Engineering a nanobody against an Endozoicomonas DUF1971 protein

The target is a DUF1971 domain-containing protein from Endozoicomonas.

Target sequence: MNSLPDHVMAYKKTPVFTQGSMPPGLLKTHKTKQGVWGVLSVLEGSVVFCPEQEDAKKIKLSAGDQWVIQPDQEHHLELDGLVSCYVEFYK

Starting nanobody, numbered sequentially along the chain: QVQLQESGGGLVQAGGSLRLSCAASGNVRSIDATGWYRQAPGKEREFVAGISRRSSFYADSVKGRFTISRDNAKNTVYLQMNSLKPEDTAVYYCAADLPGEVPAYWGQGTQVTVSS

Computed backbone of the complex, before any changes:
Amino acid sequence: MNSLPDHVMAYKKTPVFTQGSMPPGLLKTHKTKQGVWGVLSVLEGSVVFCPEQEDAKKIKLSAGDQWVIQPDQEHHLELDGLVSCYVEFYK
Amino acid sequence: QVQLQESGGGLVQAGGSLRLSCAASGNVRSIDATGWYRQAPGKEREFVAGISRRSSFYADSVKGRFTISRDNAKNTVYLQMNSLKPEDTAVYYCAADLPGEVPAYWGQGTQVTVSS
Repeated sequence: MNSLPDHVMAYKKTPVFTQGSMPPGLLKTHKTKQGVWGVLSVLEGSVVFCPEQEDAKKIKLSAGDQWVIQPDQEHHLELDGLVSCYVEFYK
Repeated sequence: QVQLQESGGGLVQAGGSLRLSCAASGNVRSIDATGWYRQAPGKEREFVAGISRRSSFYADSVKGRFTISRDNAKNTVYLQMNSLKPEDTAVYYCAADLPGEVPAYWGQGTQVTVSS
């Protein structure tokens, strides 16, 4: 559930984003391309991962945390102060 | 490619209002979301407000005071800033992203100064 399948391989990594450089598209509802997994890694501070599924709980991620973003999972990020983070994509 | 130009900054008294504009040119058809950010002296840049085709969203510090809107005919996004405080003094930047493209495109910024 919160882990990558064994068969996917990394192919793309975003730049490190901060609260001041987070693209506005990540702060609105979005999802990865079909069949694409993401791993959100928080290097400093914190950010909130917000799944759009009914009754889904928001997940606060702090420095050292990682979170697996499933294919086709609609979500957005919420900023709650300072953060440094990036996403690596797998397929 | 997208180019962004902010305008409408200036000096305003506390409690006053100002409207910023972010005019987009270039490949504007595909812009996914546009946001406003600000950087006060000696501080890191922070998110202020964003707008997509379906929604608008705001930082907590500006909710109820600032309103983001868009005029698609002019390819321009506006930030209406009401009830301004000295703490709102900053250079304001707009940024826009296209689907599947990172990082976002950034404007050069416009100075807003709120005097007491």

All structures and binding effects described here come from computational prediction of the complex, not from measurement.

1. The first mutant combines T34W in CDR1 with A95L and G100D in CDR3, and the predicted effect is strongly negative. In the starting design, the nanobody's Thr34 and Ala95 only graze target Pro24, and its Gly100 lies at the edge of contact with target Lys12. The mutant cannot be placed on the target with confidence. Tryptophan and leucine may be too bulky for the space near Pro24, although the three replacements cannot be judged separately. The starting sequence remains the working design.

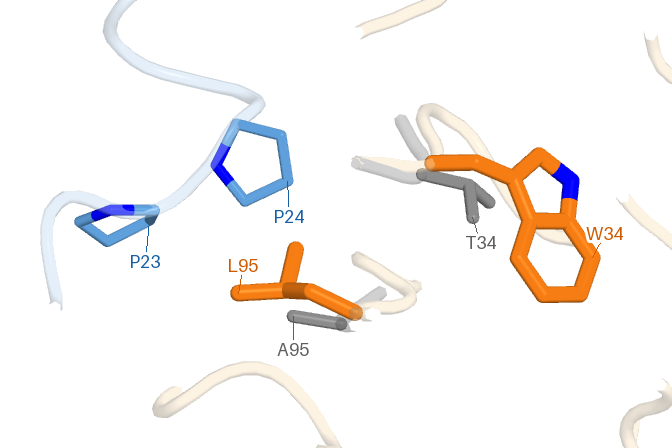
A95L and T34W near target Pro23 and Pro24, with the mutant laid onto the earlier design's pose, old side chains in gray, new ones in orange and target residues in blue. The close-ups each come from a single predicted structure, whose polar contacts are dashed; the text follows the consensus of the predictions, so the two can differ.

2. Making D32Q in CDR1, S52D in CDR2 and A95V in CDR3 together has a negative predicted effect. In the working design, Asp32 forms a salt bridge with target Lys28, Ser52 rests against the same lysine, and Ala95 brushes target Pro24. Glutamine removes the charge needed for that bridge, and a new aspartate at position 52 need not have the geometry to replace it. No reliable pose emerges, so this explanation is tentative, and the branched valine could also contribute. None of the replacements is kept.

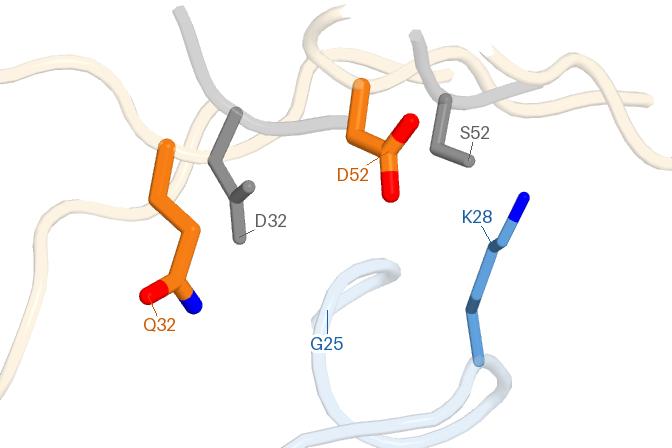
S52D and D32Q, shown with target Gly25 and Lys28.

3. For V102L, in CDR3, the predicted effect is strongly positive. The nanobody's Val102 packs against target Pro15 and Phe17, whereas Leu102 keeps Phe17 and exchanges Pro15 for Pro23. These loop residues present nonpolar rings, which suit a hydrophobic partner. Leucine is one carbon longer than valine and branches farther from the backbone, which probably lets it settle better between Phe17 and Pro23. This mutant becomes the working design.

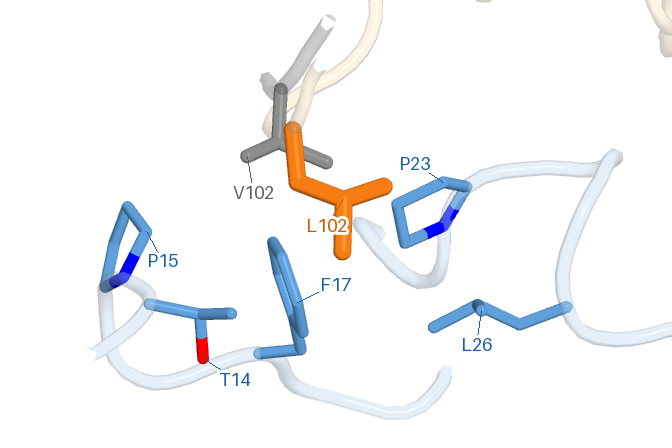
V102L among target Thr14, Pro15, Phe17, Pro23 and Leu26.

4. The CDR3 replacement A104N gives a large negative predicted effect. Ala104 lies against target Pro23, and Asn104 touches both Pro23 and Pro24. The nanobody's framework residue Arg45 also gains a main-chain hydrogen bond with target Gly20. These added contacts do not explain the decline. One possibility is that, in this setting, the polar amide is partly shielded from water without finding a hydrogen-bond partner on the target. The working design keeps Ala104.

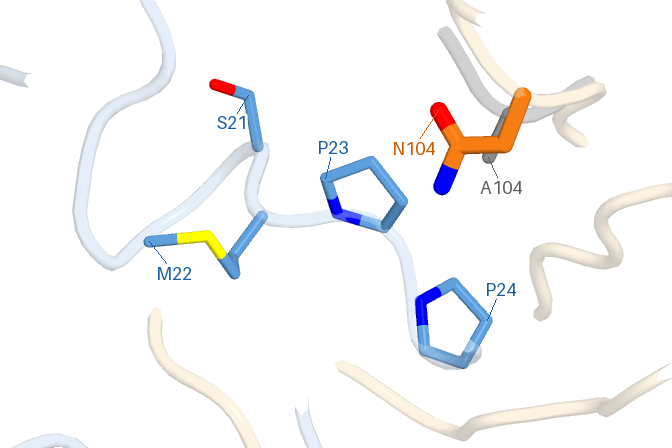
A104N beside target Ser21, Met22, Pro23 and Pro24.

5. With G35Y in CDR1, the predicted effect is sharply negative. The nanobody's Gly35 makes only marginal contact with Pro24, in a short helical stretch of the target, and the tyrosine mutant has no dependable pose. Glycine has no side chain, so a faint contact does not necessarily mean there is room to fill. A large ring here probably obstructs the approach of the helix or disturbs the nanobody's own packing. Gly35 stays.

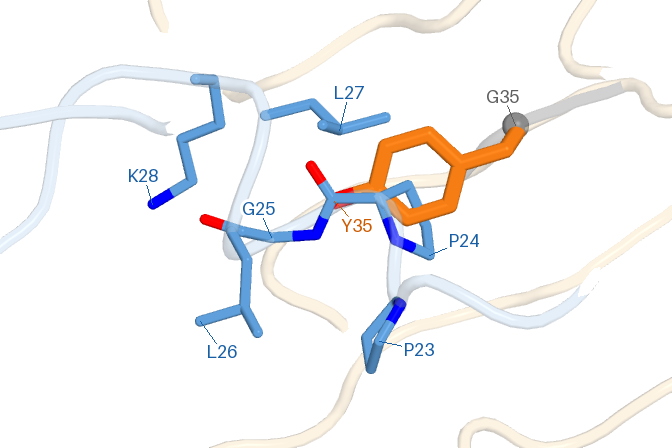
G35Y, with the mutant laid onto the earlier design's pose, beside target residues Pro23 to Lys28.

6. Introducing P99I into CDR3 has an essentially neutral predicted effect. Neither proline nor isoleucine at this position holds a persistent contact with the target, although the nanobody's nearby Asp97 picks up packing against target Pro23. A hydrophobic side chain presumably offers little when it has no target surface to cover, and the loop appears to tolerate losing this proline. The working design is unchanged.

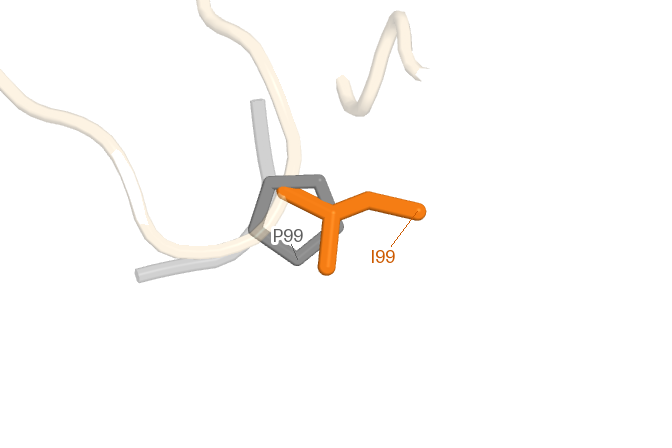
P99I, with no target residue close enough to be drawn.

7. The predicted effect of P103E, also in CDR3, is negligible. Pro103 packs against target Pro15 and Phe17, while Glu103 retains only Pro15 and forms no salt bridge. Its neighbors rearrange: the nanobody's Leu102 leaves target Phe17 and Pro23 for Lys12, and its Asp97 gains contact with target Pro23. The gains and losses seem to balance, suggesting that this part of CDR3 can sit on the target in more than one way. The replacement is not adopted.

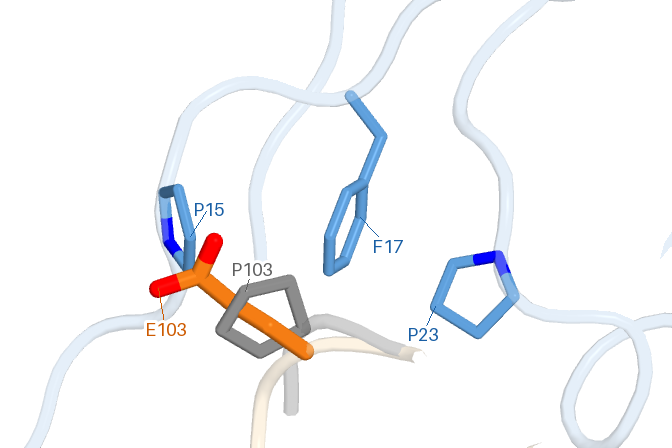
P103E with target Pro15, Phe17 and Pro23.

8. A mutant carrying D32N in CDR1 and D97G and P103A in CDR3 shows a strongly negative predicted effect. All three positions touch the target in the working design. Asp32 pairs with target Lys28, Asp97 packs against target Pro24 and hydrogen-bonds to the backbone of Gly25, and Pro103 covers target Pro15 and Phe17. The replacements remove a charge, delete a hydrogen-bonding side chain and probably loosen CDR3. No trustworthy pose is obtained, and the loss cannot be assigned to any one of them. All three are discarded.

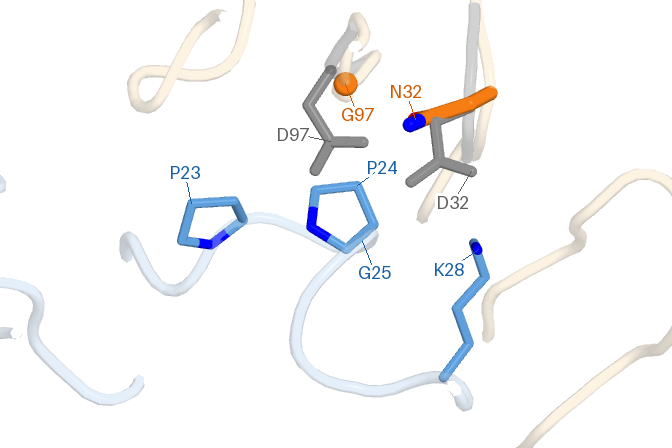
D97G and D32N, shown with target Pro23, Pro24, Gly25 and Lys28.

9. Returning to CDR1 with G35L produces a large negative predicted effect. As with tyrosine, the light contact between the nanobody's Gly35 and target Pro24 gives way to a complex that cannot be modelled confidently. Since an aliphatic and an aromatic side chain fare alike, the likely problem is bulk, or the loss of a backbone shape that glycine permits. The working design again retains glycine.

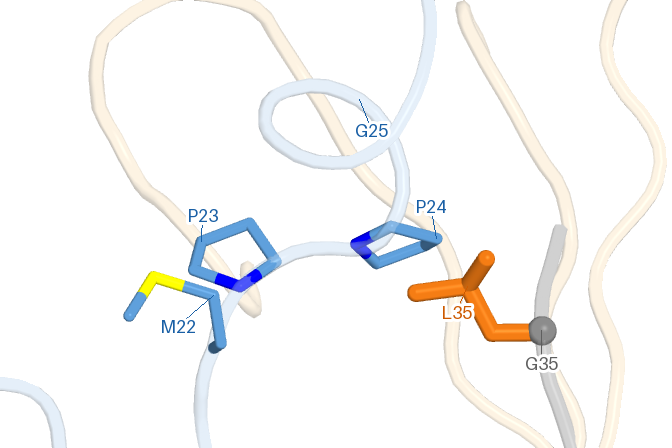
G35L near target Met22, Pro23, Pro24 and Gly25, with the mutant laid onto the earlier design's pose.

10. Three CDR3 replacements, D97N, L102F and P103E, together have a positive predicted effect. Asn97 preserves the hydrogen bond to the backbone of target Gly25 and shifts its packing from Pro24 to Pro23. Where Leu102 touched target Phe17 and Pro23, Phe102 spreads across Thr14, Pro15, Phe17 and the strand residue Phe89. Glu103 keeps target Pro15 but gives up Phe17. Elsewhere, the nanobody's Ala104 and Trp106 lose their contacts with target Pro23 and Ser21, respectively. An aromatic ring is a plausible match for this patch of proline and phenylalanine, but this mutant alone cannot show which replacement matters most. All three enter the working design.

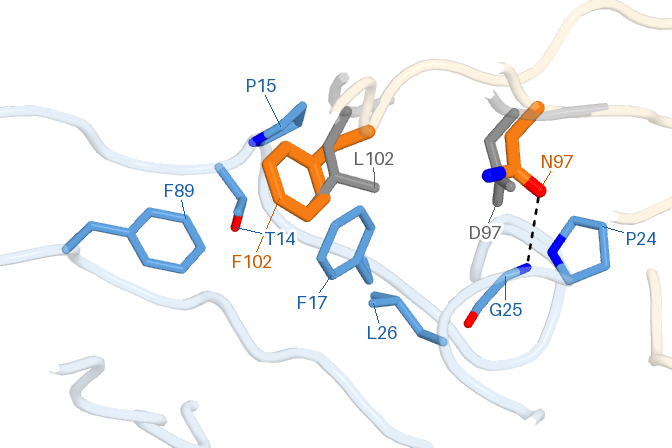
L102F and D97N, shown with target Thr14, Pro15, Phe17, Pro24, Gly25 and Phe89.

11. When N97F is made in CDR3, the predicted effect is markedly negative. The nanobody's Asn97 rests on target Pro23 and hydrogen-bonds to the backbone of Gly25, whereas the phenylalanine mutant yields no credible pose. Phenylalanine is much larger, and its side chain cannot make that bond. Despite the neighboring target prolines, the site appears to need a compact polar group, which both aspartate and asparagine supply. Asn97 is retained.

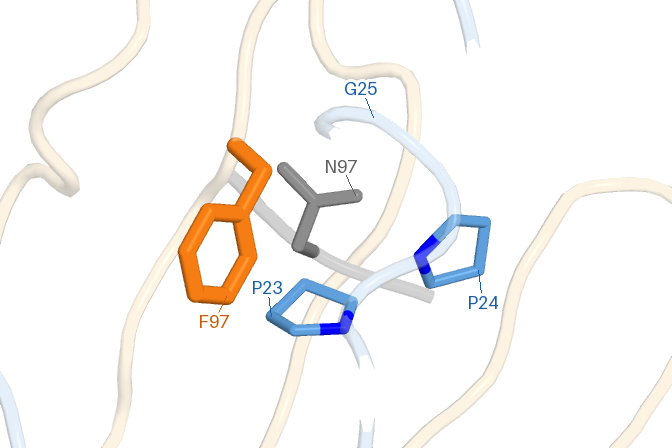
N97F next to target Pro23, Pro24 and Gly25.

12. The mutant F102V restores the original residue at this CDR3 position, with a negative predicted effect. Val102 still reaches target Thr14, Phe17 and Phe89, but loses Pro15 and touches Leu26 instead. The nanobody's Asn97 moves from target Pro23 to Pro24, its Ala95 also meets Pro24, and its Asp32 adds packing against target Lys28. Despite these new contacts, the smaller side chain probably fills the hydrophobic patch less completely. Because only one residue changes, this comparison supports a contribution from phenylalanine itself, and Phe102 stays.

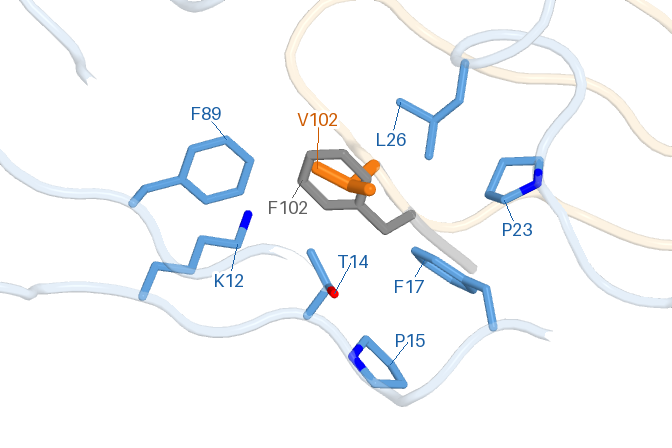
F102V amid target Thr14, Pro15, Phe17, Leu26 and Phe89.

13. Made in the current CDR3, A104N has a positive predicted effect. Here Ala104 has no lasting target contact, while Asn104 packs against target Pro23 and hydrogen-bonds to the backbone of Ser21. The nanobody's framework residues Arg45 and Phe47 gain hydrogen bonds from their main chains to target Gln19, and its Asn97 adds contact with target Pro24. The same replacement was unfavorable in mutant 4, where the Ser21 bond was absent. The intervening changes at positions 97, 102 and 103 probably position the loop so that the amide can find a partner. A replacement's value can thus depend on its neighbors, and Asn104 now joins the working design.

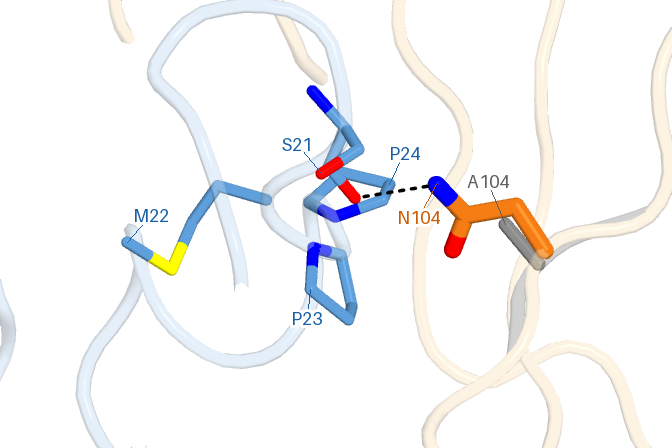
A104N with target Ser21, Met22, Pro23 and Pro24.

14. In CDR2, S52L has a strongly negative predicted effect. Leu52 packs against target Lys28 as serine did, and the nanobody's Ser55 and Phe57 gain contacts with target Lys28 and Pro24, respectively. However, the salt bridge between the nanobody's Asp32 and that lysine disappears, as do the main-chain hydrogen bonds from Arg45 and Phe47 to target Gln19. The larger side chain may displace the lysine and tilt the nanobody, trading well-aligned polar bonds for less useful packing. The working design keeps Ser52.

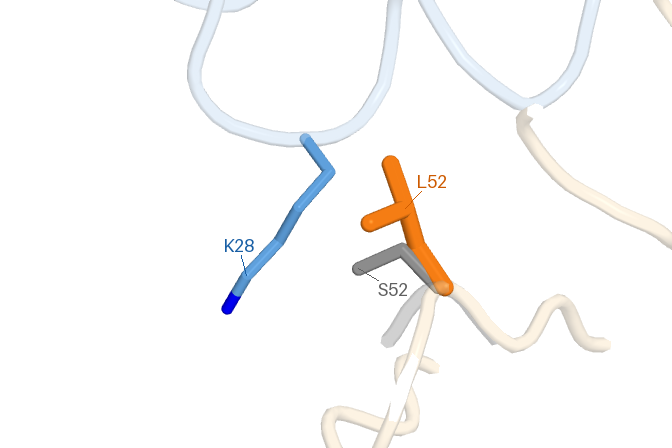
S52L against target Lys28.

15. Combining N97D, F102I and N104A in CDR3 leads to a large negative predicted effect. Asp97 holds on to target Pro24 and the Gly25 backbone but loses Pro23. Ile102 keeps target Lys12, Thr14 and Pro15, yet misses the aromatic Phe17 and Phe89 that Phe102 reached. Ala104 cannot bond to target Ser21 and only skims Pro23 and Pro24. The nanobody's Arg45 and Phe47 also lose their bonds to target Gln19, and new packing by its Ala33 on target Lys28 and its Trp106 on target Ser21 evidently does not compensate. The result fits the single replacements in mutants 12 and 13, although each change's share here is unknown. The mutant is set aside.

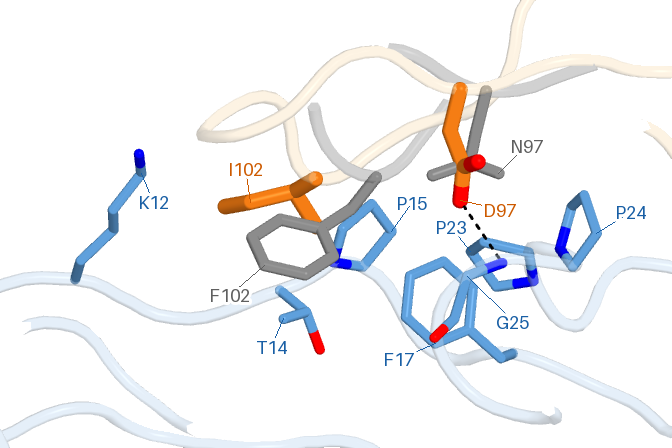
F102I and N97D, shown with target Lys12, Thr14, Pro15, Phe17, Pro23, Pro24 and Gly25.

16. For the CDR3 replacement F102P, the predicted effect is negative. Pro102 touches target Thr14 and Pro15 but not Lys12, Phe17 or Phe89, which phenylalanine also covered. The nanobody's Gly100 gains a hydrogen bond from its backbone to target Lys12, while its Arg45 loses the one to target Gln19. Proline's ring folds back onto the main chain and is probably too short to span the patch. Phe102 is kept.

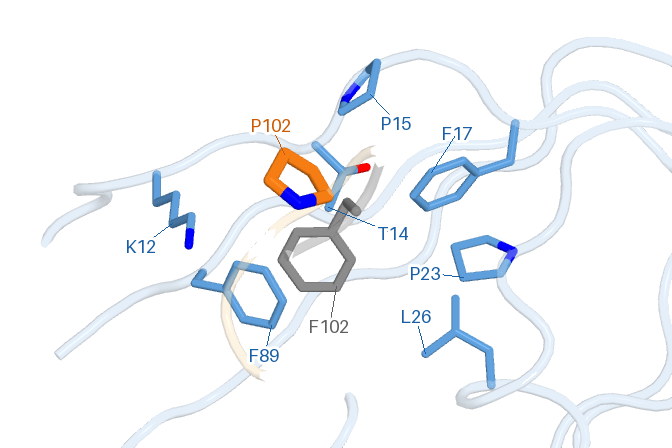
F102P among target Lys12, Thr14, Pro15, Phe17 and Phe89.

The best design overall is mutant 13, which differs from the start by D97N, V102F, P103E and A104N. Its predicted binding is far better than that of the starting nanobody, and its interface is modelled with confidence.

Final sequence: QVQLQESGGGLVQAGGSLRLSCAASGNVRSIDATGWYRQAPGKEREFVAGISRRSSFYADSVKGRFTISRDNAKNTVYLQMNSLKPEDTAVYYCAANLPGEFENYWGQGTQVTVSS

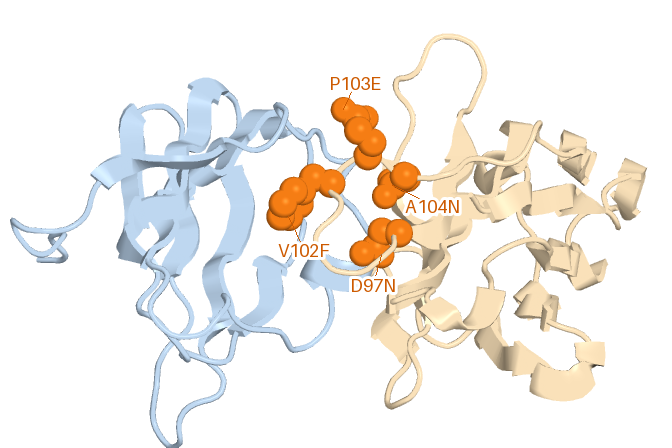
The whole final complex, with the target in pale blue, the nanobody in pale orange and the side chains that differ from the start as orange spheres.

Against this target, the predictions favor a CDR3 that combines hydrophobic packing with hydrogen bonds to the target backbone. Nanobody position 102 does best with a large hydrophobic side chain, with phenylalanine covering target Lys12, Thr14, Pro15, Phe17 and Phe89. Position 97 suits a compact polar residue that bonds to target Gly25. Asparagine at position 104 is favored when the surrounding loop lets it reach target Ser21. Positions 99 and 103 appear more permissive, accepting isoleucine and glutamate with little predicted change.

Outside CDR3, the predictions favor keeping the nanobody's Asp32 paired with target Lys28, with a small residue such as serine beside it at position 52. The final model also relies on the nanobody's Tyr37, Glu44, Arg45 and Phe47 for hydrogen bonds along the target loop from Gln19 to Met22, and on its Phe47 and Phe57 to cover target Leu27, though these positions were not varied. The changes to avoid are bulky side chains at nanobody positions 35, 52 and 97, a shorter side chain at 102 and, less certainly, enlargement at 34 or 95 near target Pro24.